# Fitting a minibinder to a HIT domain protein

A loop tryptophan, offering its broad indole ring for packing, is the landmark of this site on a HIT domain-containing protein from the Parcubacteria group. The site also includes histidines, prolines, aliphatic side chains and several charged residues. The starting design is a minibinder of 93 residues.

Target sequence: MMYNMTRKKKSVNIKNAEIVKREAYVNVLKKITKEGMCPFCEKHLMKHHPNPIIFKGNHWLVTENGWPYEGTKQHFLLIPRKHIESIEQIKAESWSELQRHLRKLQKEYPFAGGTFFIRSGDVKYTGATVQHLHANVVVGKKRNKITDAIRVVIGFKKGPSS

Starting binder sequence: SEEEKKVEITLLLTEDQAKRLEKELKKFLKKMKGVKISFKPKKPKKKKLKPDEKQVYILKATGPESQVGWFFIFINQVLQRLGVGEGVSAKVN

Folding the sequences together gives this model.
């Protein structure tokens, strides 16, 4: 089922003038980062995190997602300690550490299969909630005779009218 | 000490989506006890709503900025799961 907030005339026919004048939700997500509210910046992450920090390296922190995608068995977040927003900002020594964390995850939290991915760049394109780069390891349940997939936004087909 | 932040999110929800969101908000508050939440329709509810009829709700969250930051992660995941997607609008104090 496709998520679509751009069915403007039918789904957003709101007669409240205050709502019409409010900023679009996605623009507020970008402002959170710019206004120092980023939950993955070490200043905030180390003060409050819903799950323990599993691994702490020089470049990355590893924790379980507090609110995993629906249907997941395990959902790990690997978060750069520096606020970077795209994969080309990851330096060689940081990539090496990430690889070591991923190996350690498999050893200490073994899973038969999972998906590793990074949403890179502007959240308006990727559908991520947080601009601060983070890698995901998502582990679902074993496939059965009735296919039931974990669904996440990875991009958008058509933008709203200007 | 940590700066306090106030967030207001405007949502367009069916009655079922609103009930399910309320249950999820209670779960969030168990993990993030520093956050205070208000979730109400903008206007008084109609006595009878069609199952697919949506109305405007105002969701407010107030608390330490780090916990309010996690509130955004939480709410985005829940809205996607409920088929709402994103909020209609939002503002941050």
């Amino acid at each position: 089922m496709m998520y679509n907030m751009t069915r403007k005339k039918k789904s957003v026919n709101i007669k409240n003038a205050e709502i019409v004048k409010r900023e679009a939700y996605v623009n507020v997500l970008k402002k959170i980062t710019k206004e120092g509210m980023c939950p993955f910046c070490e200043k905030h992450l180390m003060k409050h995190h819903p799950n323990p920090i599993i691994f702490k390296g020089n470049h990355w922190l590893v924790t379980e997602n507090g609110w995993p995608y629906e249907g997941t068995k395990q959902h790990f977040l690997l978060i750069p300690r520096k606020h970077i927003e795209s994969i080309e900002q990851i330096k060689a020594e940081s990539w090496s550490e990430l690889q070591r964390h991923l190996r350690k995850l498999q050893k200490e939290y073994p899973f038969a299969g999972g998906t590793f991915f990074i949403r890179s760049g502007d959240v308006k394109y990727t559908g991520a909630t947080v601009q601060h780069l983070h890698a995901n390891v998502v582990v679902g349940k074993k496939r059965n005779k009735i296919t039931d997939a974990i669904r996440v936004v990875i991009g958008f087909k058509k933008g709203p009218s200007s | 000490s940590e700066e306090e932040k106030k967030v207001e999110i405007t949502l367009l929800l069916t009655e079922d989506q609103a009930k399910r969101l309320e249950k999820e908000l209670k779960k969030f508050l168990k993990k993030m006890k520093g956050v205070k939440i208000s979730f109400k329709p903008k206007k008084p509810k109609k006595k009878k709503l069609k199952p697919d009829e949506k109305q405007v709700y105002i969701l407010k969250a107030t608390g330490p900025e780090s916990q309010v930051g996690w509130f955004f992660i939480f709410i985005n995941q829940v809205l996607q799961r409920l088929g709402v997607g994103e909020g209609v609008s939002a503002k941050v104090n």

All structures and outcomes here are computed rather than measured, so real binding may differ. Each mutant is made from, and compared with, the reference, meaning the best design so far.

## 1. T10L/W70F/N76D

Introducing T10L/W70F/N76D into the binder increases its predicted affinity for the target. In the binder's second helix, F70 keeps the tryptophan's packing against target P39, L45, H49 and W67. It gives up F40, P50 and a hydrogen bond to the H48 backbone, and packs against H44 and H48 instead. Farther along, D76 retains the hydrogen bond to target T129 and adds one to Y25, as suits a carboxylate facing hydroxyl groups. In the first strand, L10 only grazes target E18, whereas threonine rests on I19. The helix mutations are plausible sources of the gain, although neither is tested alone. This mutant becomes the reference.

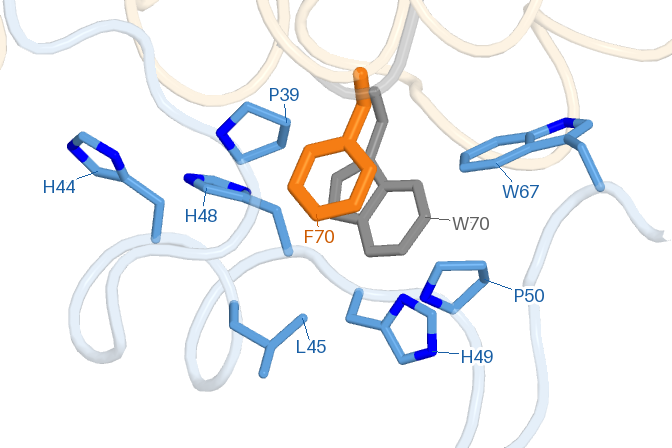
Binder W70F, with the old side chain in gray and the new in orange, among target residues in blue, including P39, H48, H49 and W67. These views use one predicted model apiece and draw its polar contacts as dashes; a bond that most other predictions lack is treated as absent in the text.

## 2. L10K/Q77F/G87Y/V92S

Taken alone, the L10K/Q77F/G87Y/V92S mutant is predicted to bind far less tightly than the reference. It cannot be placed reliably on the target, so only the old contacts offer clues. Binder Q77, in the second helix, lies against target W67 and hydrogen-bonds to its backbone, a bond that a phenyl ring cannot make. Serine also shrinks the nonpolar surface that binder V92 offers to target M37. Either change could contribute.

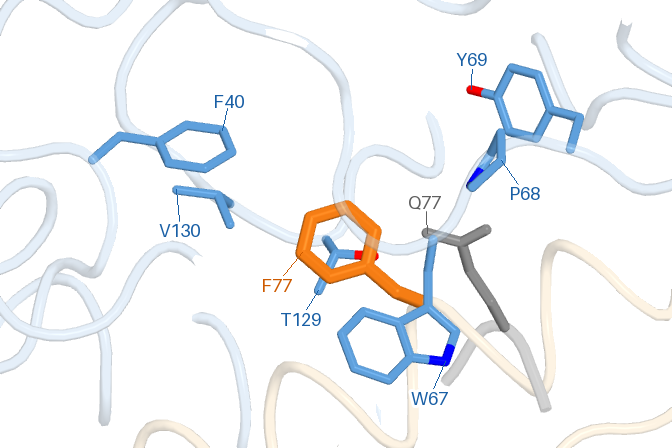
Binder Q77F near target F40, W67, P68 and Y69.

## 3. F70R/E86Y/V88T

Modelled binding after F70R/E86Y/V88T is far weaker, and no dependable arrangement of the complex emerges. Arginine puts a flexible, charged chain where binder F70 fits among the target's proline, histidine and tryptophan rings. In the fourth strand, threonine adds polarity where binder V88 meets target Y25. Both seem likelier causes than the loop mutation at binder E86, which has no lasting target contact in the reference.

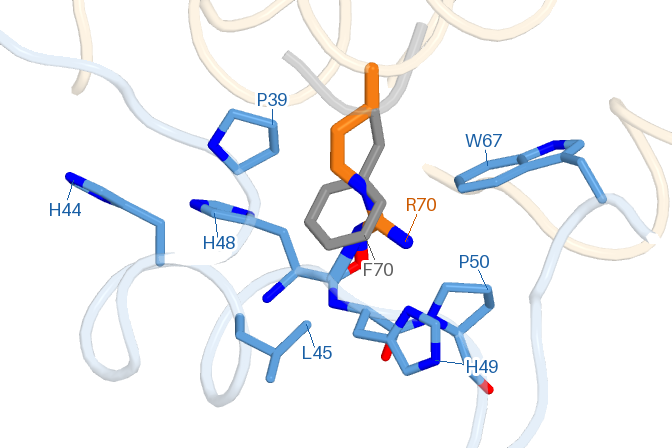
Binder F70R beside target P39, H44, H48, H49 and W67.

## 4. E65K/F70Y/G85F/K91E

Introducing E65K/F70Y/G85F/K91E greatly decreases predicted affinity and leaves the binder's placement uncertain. In the reference, binder E65 touches target G36, binder K91 brushes target V28, and binder G85 has no steady partner. The mutations reverse two charges, add a hydroxyl to the closely packed F70 and replace a loop glycine, potentially restricting the backbone. These effects cannot be separated.

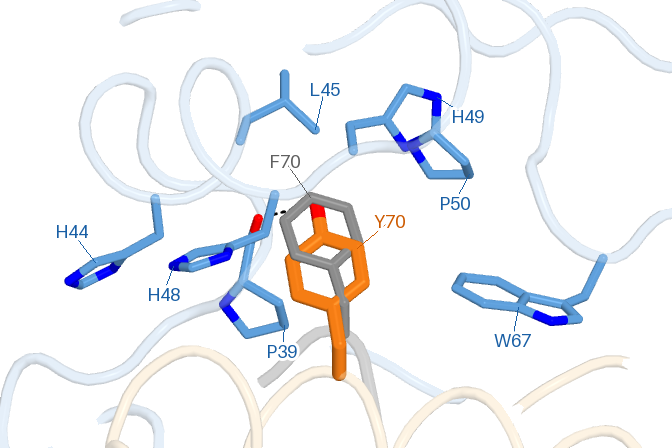
Binder F70Y among target P39, L45, H48, H49 and W67.

## 5. E65Y/F70Y

The E65Y/F70Y mutant is expected to bind less tightly than the reference. Binder Y65, in the second helix, keeps the contact with target G36 and reaches M37. Binder Y70 forms a hydrogen bond to the backbone of target P39 but loses packing against H44 and L45. The binder also shifts, moving its V92 from target M37 to V28. A new hydrogen bond, it seems, need not repay the packing disturbed in making it.

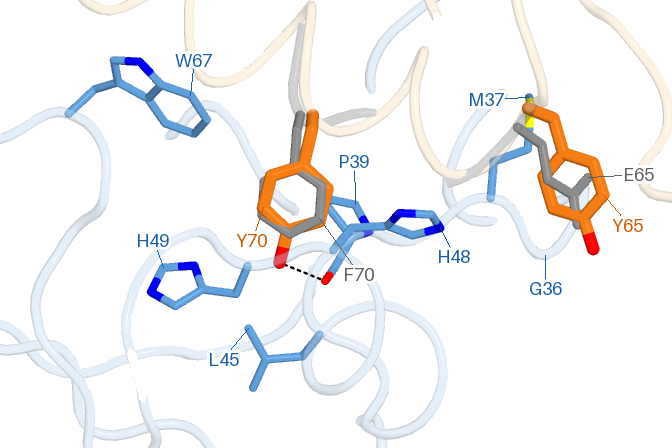
Binder E65Y/F70Y with target G36, M37, P39, H48 and W67.

## 6. K5E/K31W/V88N/V92N

Computed binding after K5E/K31W/V88N/V92N is far weaker, with no trustworthy structure to inspect. In the reference, binder K5 and V92 rest on target M37, and binder V88 on target Y25. Binder K31, in the first helix, hydrogen-bonds to the backbone of target G66. Tryptophan may disrupt that bond, while the two asparagines are less suited than valine both to nonpolar packing and to forming a strand.

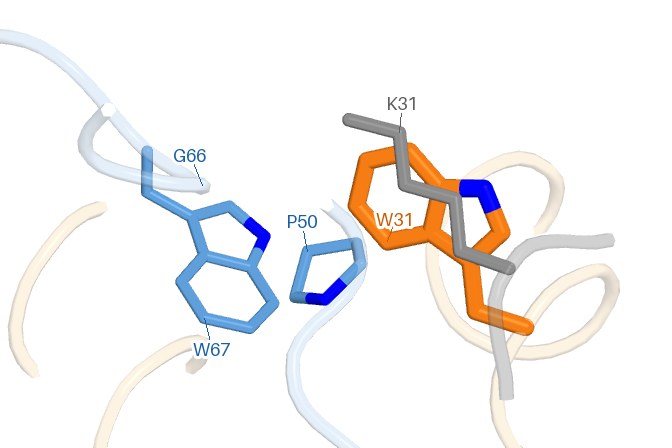
Binder K31W beside target P50, G66 and W67.

## 7. F74M/V92I

Introducing F74M/V92I greatly increases the binder's predicted affinity. In the second helix, M74 lies against target W67 just as phenylalanine does, but its flexible chain may follow the indole surface better. In the fourth strand, I92 is one carbon larger than valine and reaches target V28 and K31 while keeping M37. Elsewhere, binder Q77 gains contact with target Y69, and binder E2 loses its salt bridge to target K47. Better nonpolar fit is a reasonable explanation, with the credit belonging to the pair. Both mutations pass into the reference.

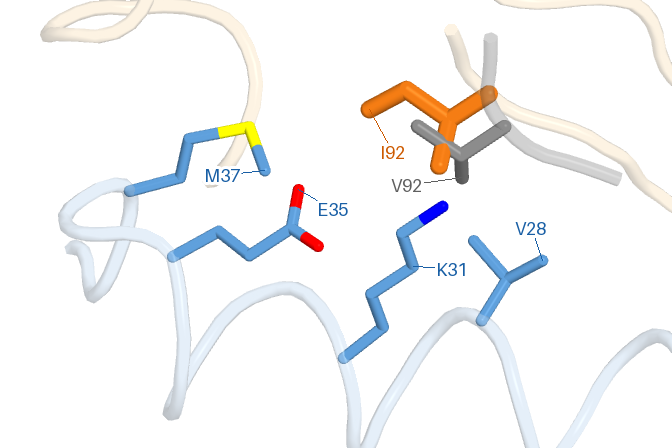
Binder V92I near target V28, K31, E35 and M37.

## 8. A18G/G63L/P64E/R81Q

The A18G/G63L/P64E/R81Q mutant is predicted to bind more tightly than the reference. In the binder's third strand, E64 forms a salt bridge with target K47, where proline has no steady contact. Salt bridges also appear between binder E2 and target K47, and between binder K42 and target E18. Binder Q81, in the second helix, preserves the packing against target E70, while binder positions 18 and 63 stay out of contact. Binder K31 gains target W67, although binder I92 loses target K31 and M37. Charge pairing may account for the net gain, and all four mutations are carried forward.

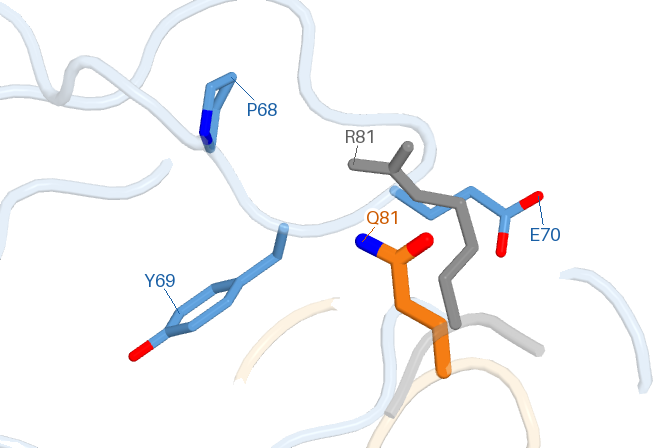
Binder R81Q alongside target P68, Y69 and E70.

## 9. E2N/E8K/E86K/K91R

Predicted binding after E2N/E8K/E86K/K91R is about the same. Binder E2, E8 and E86 give up salt bridges to target K47, R22 and K15, respectively, while K91R removes a close approach of like charges at target R22. These bridges may be worth little, as is common where water competes for charged groups, or relief of the repulsion may offset their loss. The reference stands.

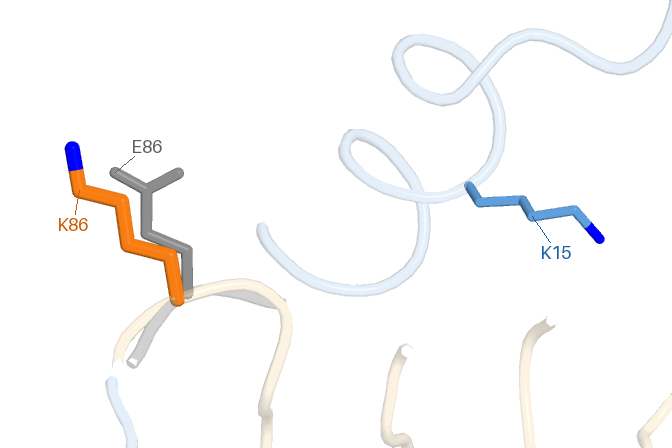
Binder E86K with target K15.

## 10. K43M/Q81F/E86D

Introducing K43M/Q81F/E86D leaves computed affinity essentially unchanged. Binder F81 meets target E70 as glutamine does, and binder loop position 43 has no regular partner before or after. The shorter D86 loses the salt bridge to target K15 and only skims I19, again suggesting that this bridge is dispensable. The mutations are not retained.

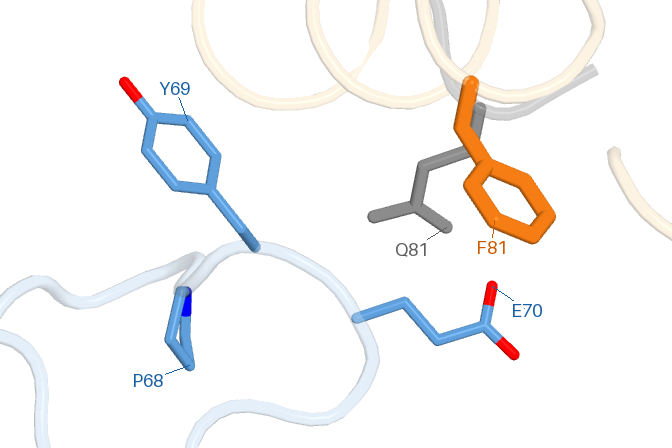
Binder Q81F next to target P68, Y69 and E70.

## 11. K5Y/F70Y

The K5Y/F70Y mutant is expected to hold the target less tightly than the reference. In the binder's first strand, Y5 makes fuller contact with target M37 than lysine does. Binder Y70 again hydrogen-bonds to the backbone of target P39 and loses H44. Meanwhile, binder E8 and L10 both part from target R22. The recurrence suggests that the added hydroxyl fits poorly at position 70, although other mutations accompany it each time.

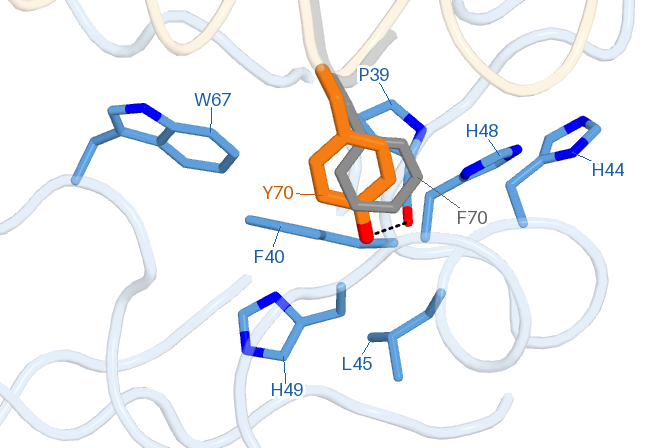
Binder F70Y amid target P39, F40, H44, H48 and W67.

## 12. M74Q/S89F/A90I

Modelled binding after M74Q/S89F/A90I is far weaker. In the binder's fourth strand, S89 nestles against target I19 and R22 and hydrogen-bonds to the I19 backbone; the bulky F89 keeps none of these contacts. Binder I90 adds target Y25 to alanine's contact with V28. Binder Q74 still touches target W67 but offers it a polar amide, and binder I73 loses that ring. Crowding along the strand and poorer packing at the tryptophan are both plausible causes.

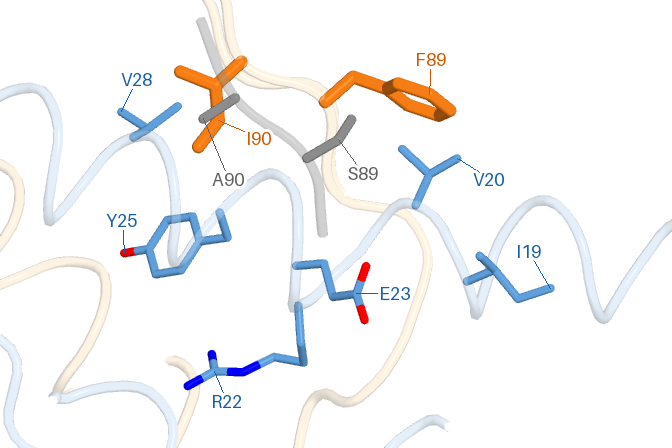
Binder S89F/A90I facing target I19, R22, Y25 and V28.

## 13. L10Q/Q77I/Q81M

Introducing L10Q/Q77I/Q81M decreases predicted affinity. Binder I77 and M81 maintain the contacts with target Y69 and E70, respectively. The polar Q10, however, loses leucine's packing against target I19 and R22, and the salt bridges from binder E8 and K42 disappear. This pattern points to a loosening around the binder's first strand.

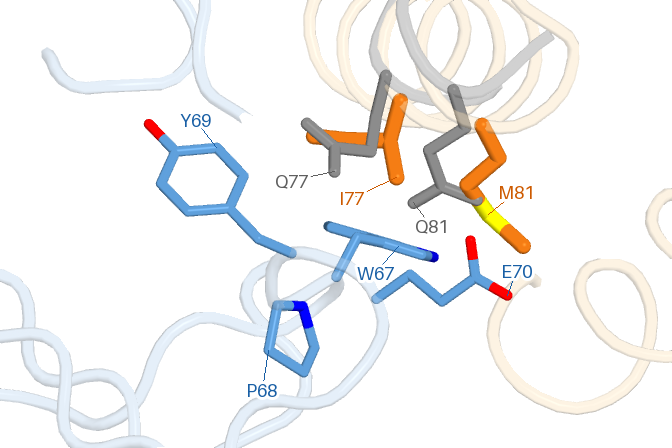
Binder Q77I/Q81M along target W67, P68, Y69 and E70.

## 14. L10W/K43R/M74W/Q77A

The L10W/K43R/M74W/Q77A mutant is predicted to bind less tightly than the reference. Binder W10 keeps target I19 but loses R22, binder W74 remains on target W67, and binder R43 has no steady contact. The small A77 gives up target Y69 and scarcely reaches W67. The binder shifts, perhaps to accommodate two large rings, and its D76 pairs with target R22 while its E8 and K42 lose their salt bridges.

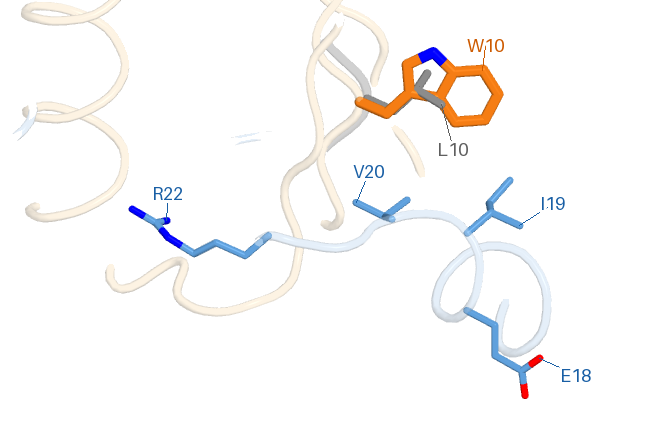
Binder L10W near target E18, I19, V20 and R22.

## 15. D52S/E53L/F70R

Computed binding after D52S/E53L/F70R is far weaker. The binder's two loop mutations merely pass a glancing contact with target S11 from position 52 to 53. Binder R70 hydrogen-bonds to the backbone of target H48 and lies along H48, H49 and P50, but abandons P39, H44 and W67. Binder I73 also loses target W67, and binder E64 its bridge to target K47. Removal of the phenyl ring is the likeliest cause, consistent with mutant 3.

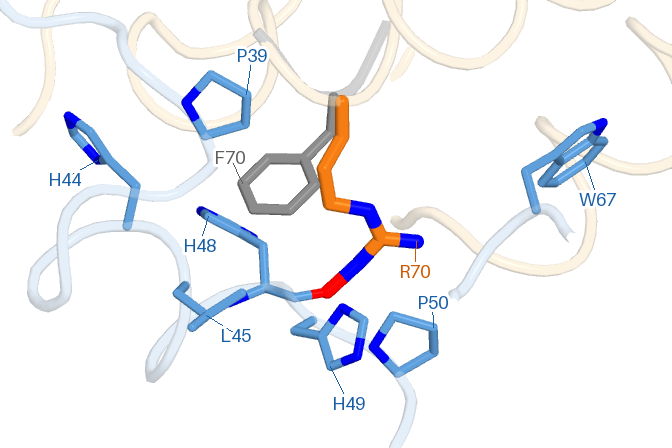
Binder F70R with target P39, H48, H49, P50 and W67.

## The final design and what the target favors

The best design is mutant 8, which carries T10L/A18G/G63L/P64E/W70F/F74M/N76D/R81Q/V92I relative to the start. It is predicted to bind far more tightly than the starting design, and its interface is modelled with confidence.

Final binder sequence: SEEEKKVEILLLLTEDQGKRLEKELKKFLKKMKGVKISFKPKKPKKKKLKPDEKQVYILKATLEESQVGFFFIMIDQVLQQLGVGEGVSAKIN

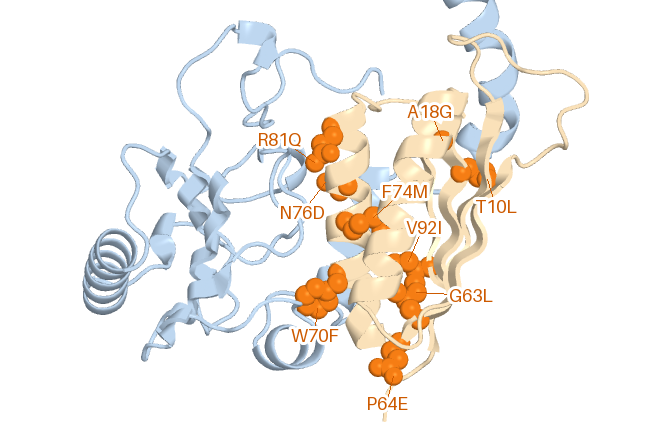
The final complex, with the target in pale blue, the binder in pale orange and side chains that differ from the start as orange spheres.

The predictions favor a largely nonpolar face on the binder's second helix. Phenylalanine at position 70 fits among target P39, H44, H48, H49 and W67, and binder I73 and M74 cover more of that tryptophan. Binder V68 and F72, never varied here, meet the patch around target I32. Binder D76 supplies hydrogen bonds to target Y25 and T129, and binder Q77 lies against target Y69.

On the binder's strands, the favored designs have medium-sized aliphatic residues at 10, 88 and 92, a small hydrogen-bonding serine at 89 and alanine at 90. An acidic residue at 64 may help by pairing with target K47, whereas binder positions 2, 8, 81 and 86 appear more tolerant.

Because the mutations come in groups, each preference is an inference. With that caution, the predictions argue against arginine or tyrosine at binder position 70, polar replacements at 10, 74, 88 and 92, and added bulk at 89 and 90. They favor preserving close nonpolar packing over trading it for an extra hydrogen bond.